The starting design is a 78-residue minibinder that lays three helices against a DUF4231 domain-containing protein from Providencia.

Target sequence: MNKEQFNELERDYSNAESNRKWGMYIFIGAILVMIANISWGWSDSPVFVGIIIGGSLVFSAINYEKSKVLKRKLDQICTSRYGKTYKDSLIEIIHDKWI

Starting binder: PGFLALFLFFALFHYMRKHMIAKMKVMKGYKEVKKIKDKEEKENTIVKILKDFMEAGELEESDLTEFVILGKEELDKQ

The predicted pose of the binder on its target:
Amino acid sequence: MNKEQFNELERDYSNAESNRKWGMYIFIGAILVMIANISWGWSDSPVFVGIIIGGSLVFSAINYEKSKVLKRKLDQICTSRYGKTYKDSLIEIIHDKWI
Amino acid sequence: PGFLALFLFFALFHYMRKHMIAKMKVMKGYKEVKKIKDKEEKENTIVKILKDFMEAGELEESDLTEFVILGKEELDKQ
């Protein structure tokens, strides 16, 4: 594995975590809209909001699983190269000690 | 209904606030690194800031990863 491939894994991990968080923000926000819809009798949008609730939850779940797989890969690579986890190897990664 | 909405609003606010604070800390560290022109000094400063983040323990691993990505990009510009 070369430096560019490792950098791509780091970026993919960061992106998956960001997507998971934004999915959860949308999920909670859509639930708030649904509560407002029920409370004020906005009957024309409940199906649409329900689709957003389900979709955002699935999106977050997919990205959560992606981040777990990527974290495991990063940990495996760092264990092989530095003898410690990704988080504990960050200083070595900055010094760019590829062998 | 109303109390549930208030609880969810507070949860959303708390969650987003934590995310925003973490991002601000990462960006503040990145701005400090950008001020440095010498590549060796820049690299040492990235490591110092990273150690400070790890000691504070307030940032998630993904936040640390973002800082590392930004730091590597700055080193590659040299």
């Amino acid at each position: 594995m070369n430096k560019e491939q490792f950098n791509e894994l780091e970026r993919d991990y960061s992106n998956a975590e960001s997507n998971r968080k934004w999915g959860m923000y949308i999920f909670i926000g859509a639930i708030l809209v649904m509560i407002a819809n029920i409370s004020w009798g906005w009957s024309d949008s409940p199906v649409f909001v329900g689709i957003i609730i389900g979709g955002s939850l699935v999106f977050s779940a997919i990205n959560y699983e992606k981040s777990k797989v990527l974290k495991r890969k990063l940990d495996q690579i760092c264990t092989s190269r530095y003898g410690k986890t990704y988080k504990d190897s960050l200083i070595e990664i900055i010094h760019d000690k590829w062998i | 209904p109303g109390f549930l909405a208030l609880f969810l609003f507070f949860a959303l606010f708390h969650y987003m606030r934590k995310h925003m604070i973490a991002k601000m800390k990462v960006m503040k560290g990145y701005k400090e690194v950008k001020k440095i022109k010498d590549k060796e000094e820049k690299e040492n400063t990235i490591v110092k800031i990273l150690k400070d983040f790890m000691e504070a323990g307030e940032l998630e691993e993904s936040d640390l990863t973002e800082f590392v990505i930004l730091g590597k990009e700055e080193l590659d510009k040299q």

Binder helix 1 covers a hydrophobic stretch from target Y25 to I35, helix 2 rests on target L90, I91 and I94, and helix 3 crosses a more polar surface around target E10, Y13 and Y86. All structures and outcomes here are computed predictions, and none has been confirmed by experiment. Below, target residues are labelled as such; all others belong to the binder.

What do Y30H, V47A and K48E do together? V47 rests on target I91 and I94, while the other two make no steady contact. The variant is predicted to bind better and becomes the current lead. A47 only grazes the target, and salt bridges appear from E43 to target K97 and D76 to target K3. A smaller residue may let the helices settle differently, but no swap is isolated.

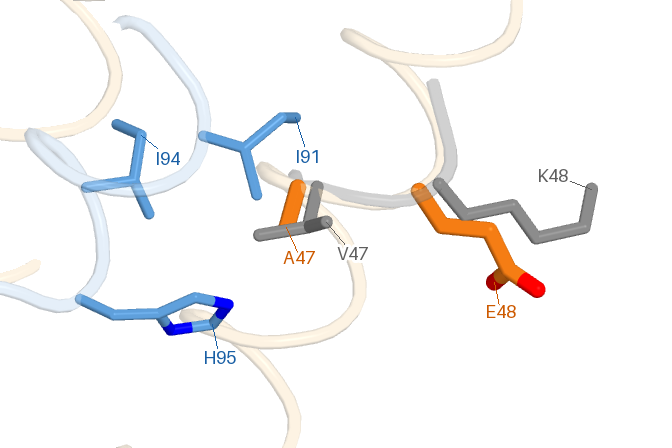
V47A and K48E with target I91, I94 and H95, showing old side chains in gray, new ones in orange and target residues in blue. Dashes in these pictures mark polar contacts in a single prediction; only those that persist from model to model count as bonds in the text.

How do L4G, A47V and K72R fare? L4 and A47 make glancing contacts, while K72 hydrogen-bonds to target N7 and pairs with target E10. Predicted binding is far worse. V47 regains its packing, but R72 loses both polar links and G4 loses touch with target I35. Those losses, or glycine's weak helix preference, may be responsible.

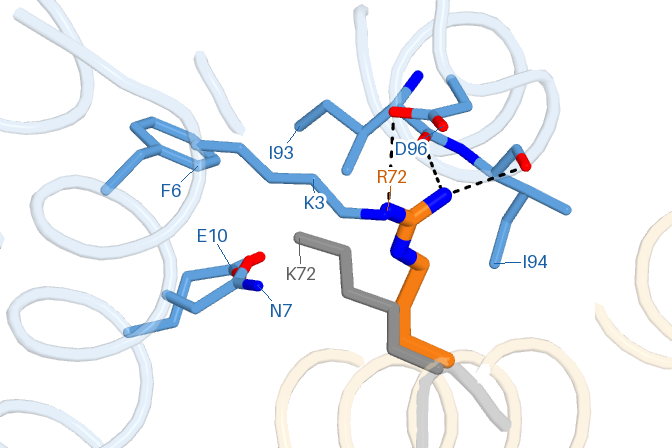
K72R with target K3, N7, E10 and I93.

What about V26I, I46A and E60D? V26 has no steady partner, I46 lies against target I94, and E60 pairs with target K21 near the like-charged target E17. The set is predicted to be deleterious. A46 still meets target I94 and D60 keeps its salt bridge, but the bridges to target K97 and K3 disappear, perhaps because the helices shift.

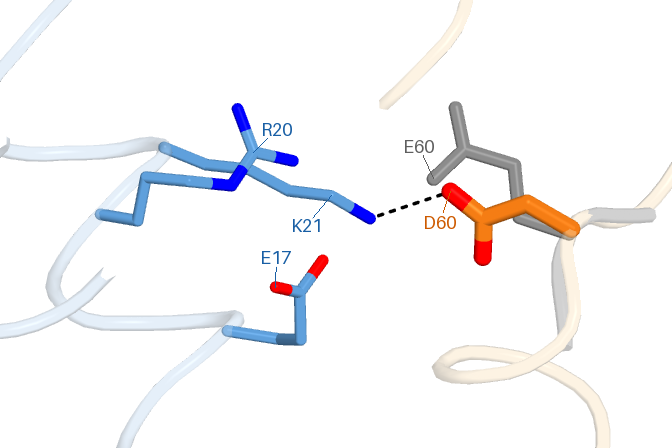
E60D with target E17, R20 and K21.

Does M20F matter, given that M20 has no lasting target contact? It is predicted to be neutral and is not kept. F20 finds no steady partner either.

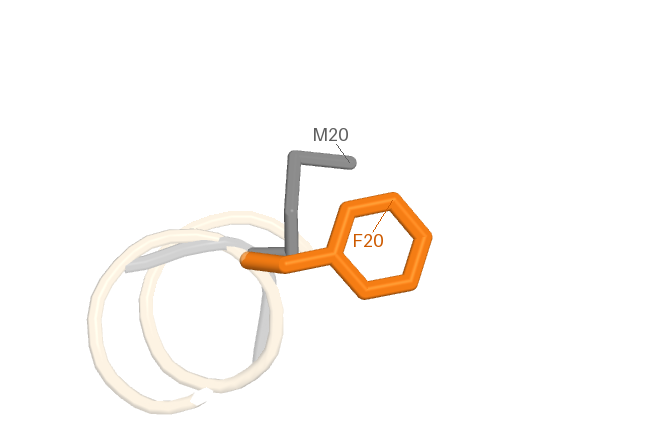
M20F, with no target residue close enough to draw.

What if L6H accompanies M20F? Neither old residue engages the target. The pair is predicted to be beneficial, and both swaps join the current lead. Neither new residue makes steady contact, so the contacts leave the gain unexplained. Since M20F alone is neutral, L6H or the combination seems responsible.

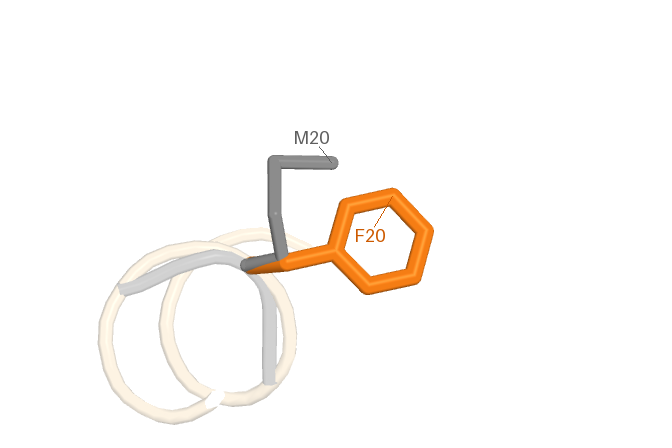
M20F in the two-swap variant, with no target residue near enough to show.

What does A5Q do where alanine brushes target L32 and I35? Predicted binding is about the same, and the current lead stands. Glutamine brushes the same pair, apparently adding little.

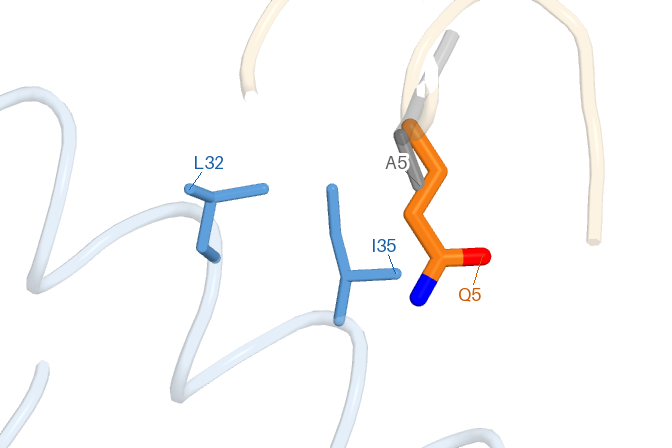
A5Q with target L32 and I35.

How does the binder respond to H19V, E43V and E61S? H19 hydrogen-bonds to target Y25, E43 links to target H95 and K97, and E61 pairs with target K71 and bonds to the target K87 backbone. The variant is predicted to bind far worse. The valines keep some packing and S61 only skims the surface. All those polar links vanish, a likely cause, though their individual weights are unknown.

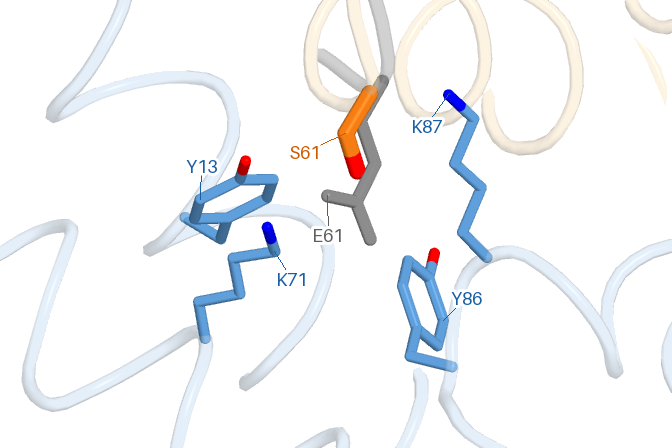
E61S with target Y13, K71, Y86 and K87.

What follows from L8I, I46K and I69N? L8 touches target L32, I46 touches target I94, and I69 lies across target E10 and R11. The set is predicted to be strongly deleterious. I8 and K46 keep their partners, while N69 trades packing for a hydrogen bond to the target E10 backbone. Polar groups may be poor substitutes at these packing sites.

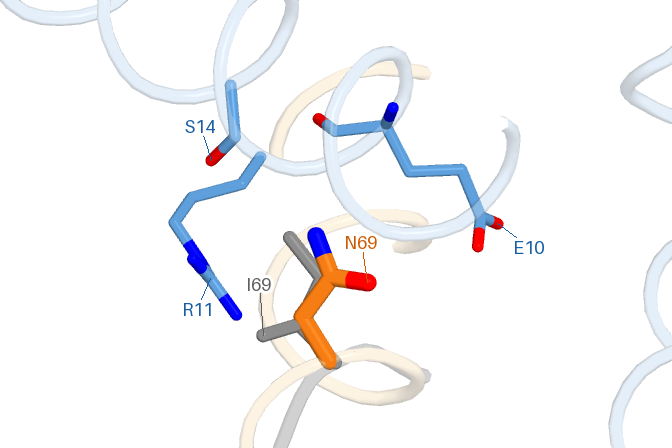
I69N with target E10, R11 and S14.

And L8K alone, replacing the leucine against target L32? Binding is predicted to be far worse. K8 has no steady contact, and L12, M16 and H19 each lose some packing. A charge beside this hydrophobic patch probably displaces helix 1.

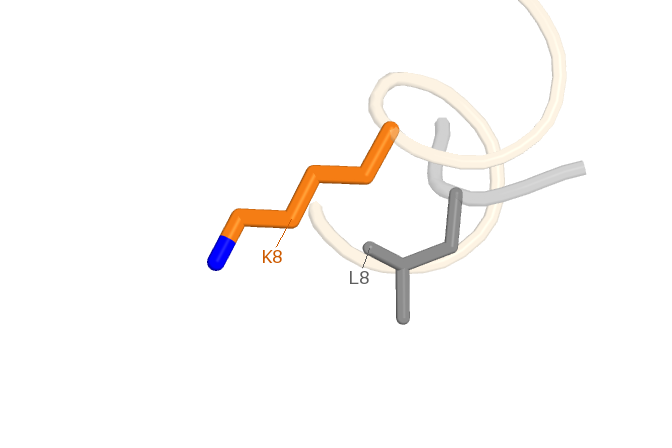
L8K, with the old binder laid onto the new pose and no target residue close enough to draw.

What happens with Y15M, where the tyrosine's link to target Y25 is a backbone hydrogen bond? The swap is predicted to be beneficial and enters the current lead. M15 nestles against target Y25 and I28, suggesting that a flexible nonpolar chain fits here better than the rigid ring.

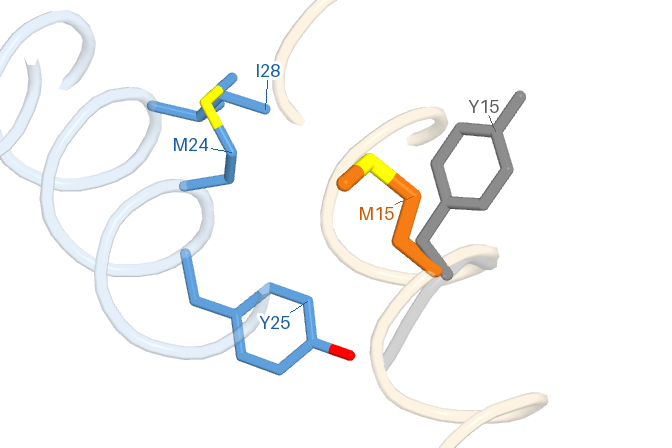
Y15M with target M24, Y25 and I28.

How do I46A and K72R work as a pair? I46 meets target I94, and K72 bonds to target N7 and E10. The variant is predicted to bind worse. Both new residues keep those partners, but V68 loses target I94. Thinner packing there may be the cost, although arginine could contribute.

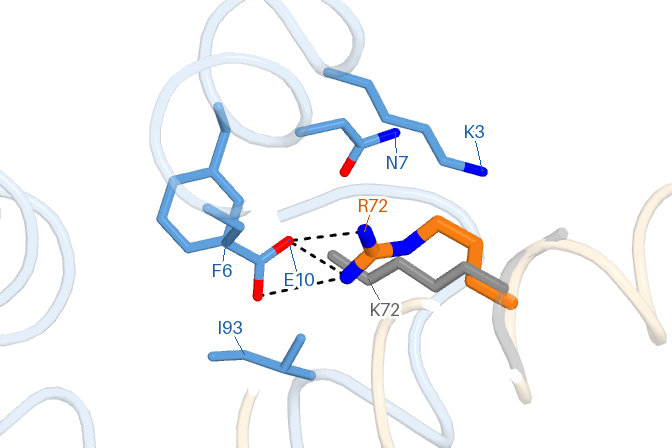
K72R with target K3, F6, N7, E10 and I93.

What comes of K51R, where lysine leans on target I91? The prediction is neutral, so K51 stays. Arginine touches target I91 only lightly, suggesting that this contact has some latitude.

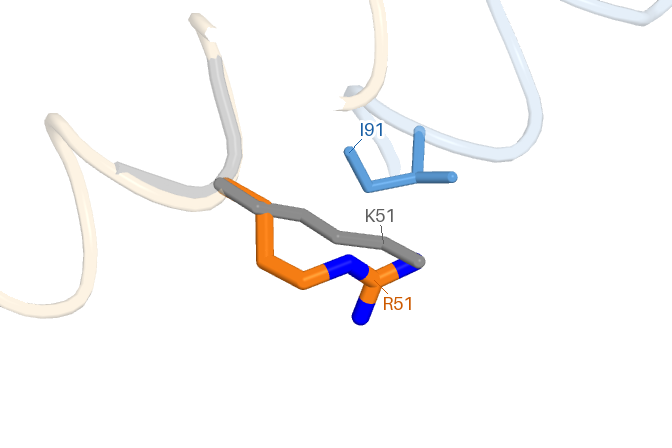
K51R with target I91.

What do A11L, K18R and E48K bring to positions without steady target contacts? Predicted binding hardly changes, and none is kept. L11 reaches target I28 while H19 loses target K21, changes that may offset each other.

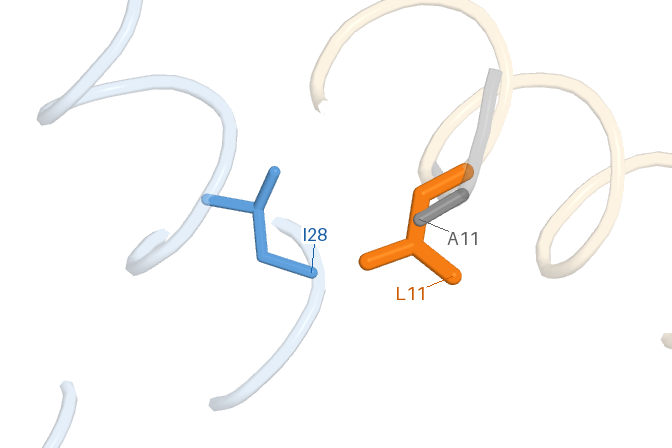
A11L with target I28.

How about L12V with F20R? L12 sits on target Y25 and I28, and in the current lead F20 touches target W22. The pair is predicted to be deleterious. V12 keeps both partners, R20 has none, and E61 loses some contact with target K71 and K87. Reduced hydrophobic coverage from either swap is a plausible cause.

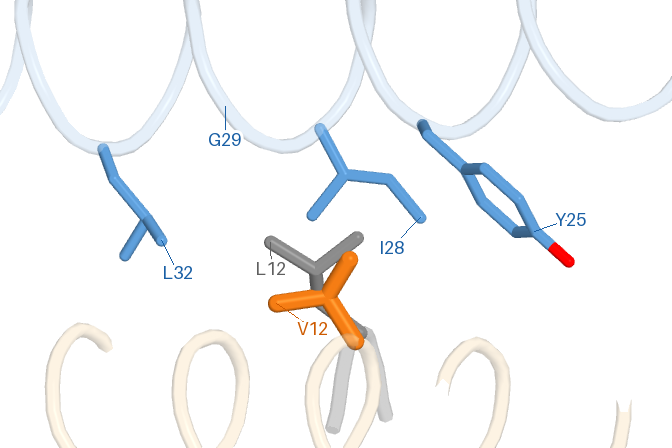
L12V with target Y25, I28, G29 and L32.

What is the effect of E43G, A47R and D76W? E43 bonds to target H95 and K97, A47 grazes target I91, I94 and H95, and D76 pairs with target K3. The variant is predicted to bind far worse. R47 lies against target I91 and I94, and W76 against target K3, but G43 has no steady contact. The added packing probably cannot repay the lost polar links.

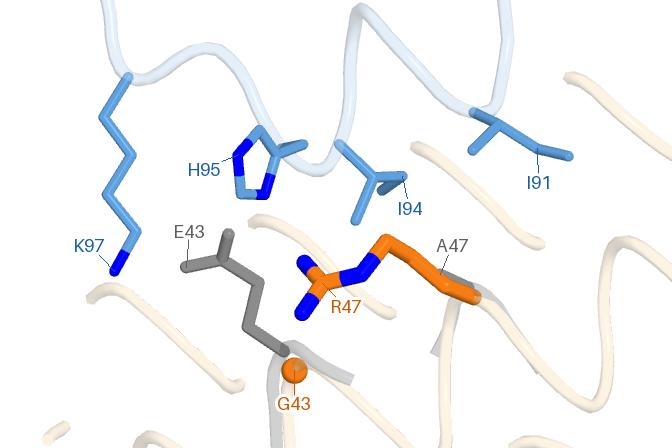
A47R and E43G with target I91, I94, H95 and K97.

Does M16I alter anything where methionine spans target W22 and Y25? It is predicted to be neutral and is left out. I16 keeps only target Y25, so its reach to target W22 seems dispensable.

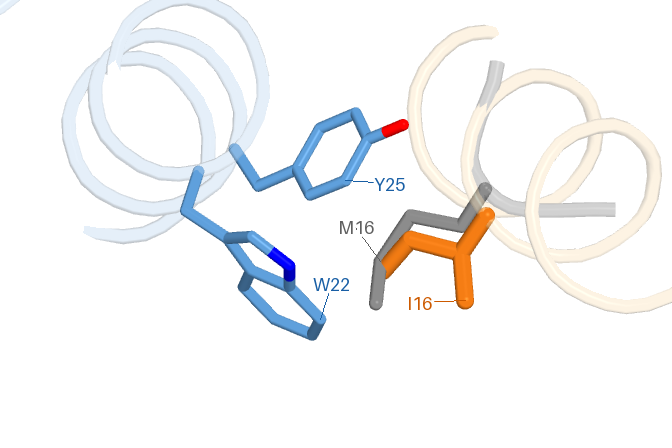
M16I with target W22 and Y25.

What does E60D do alone, shortening the acid that pairs with target K21 near target E17? Predicted binding is essentially unchanged, and E60 stays. D60 retains both the salt bridge and the like-charged neighbour. This hints that the earlier loss with V26I, I46A and E60D owes more to the other swaps.

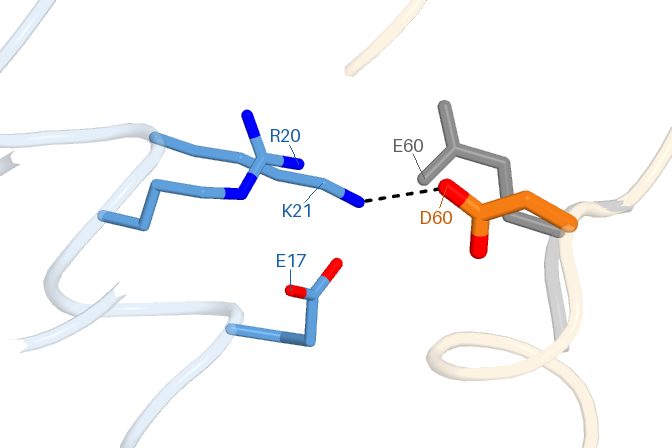
E60D alone with target E17, R20 and K21.

The best design carries L6H, Y15M, M20F, Y30H, V47A and K48E. It is predicted to bind far better than the start, with a confidently modelled interface.

Final binder: PGFLAHFLFFALFHMMRKHFIAKMKVMKGHKEVKKIKDKEEKENTIAEILKDFMEAGELEESDLTEFVILGKEELDKQ

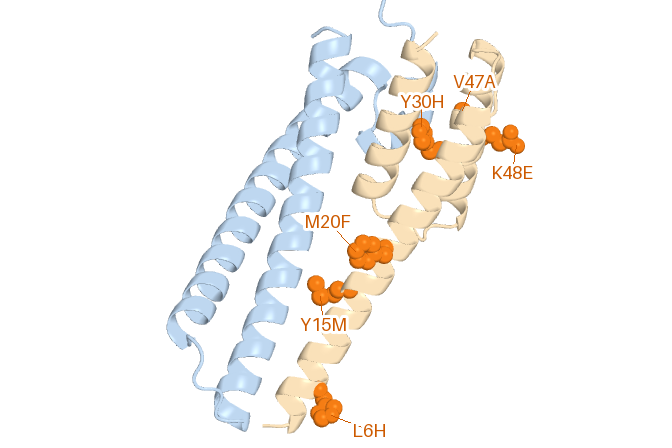
The whole final complex, with the target pale blue, the binder pale orange and side chains that differ from the start as orange spheres.

Against this target, the predictions favor a nonpolar face on helix 1, with L8, L12, M15, M16 and F20 covering target W22, Y25, I28 and L32. Single swaps give the clearest advice: choose methionine over tyrosine at 15, and keep lysine away from 8. On helix 2, they favor a substantial hydrophobic residue at 46 against target I94, and possibly a small one at 47.

They also favor keeping the polar links: H19 to target Y25, E43 to target H95 and K97, E61 to target K71, K72 to target N7 and E10, and D76 to target K3. Either acid serves at 60. Stripping those links, or putting polar residues at 46 and 69, is best avoided, though that evidence comes from combined swaps.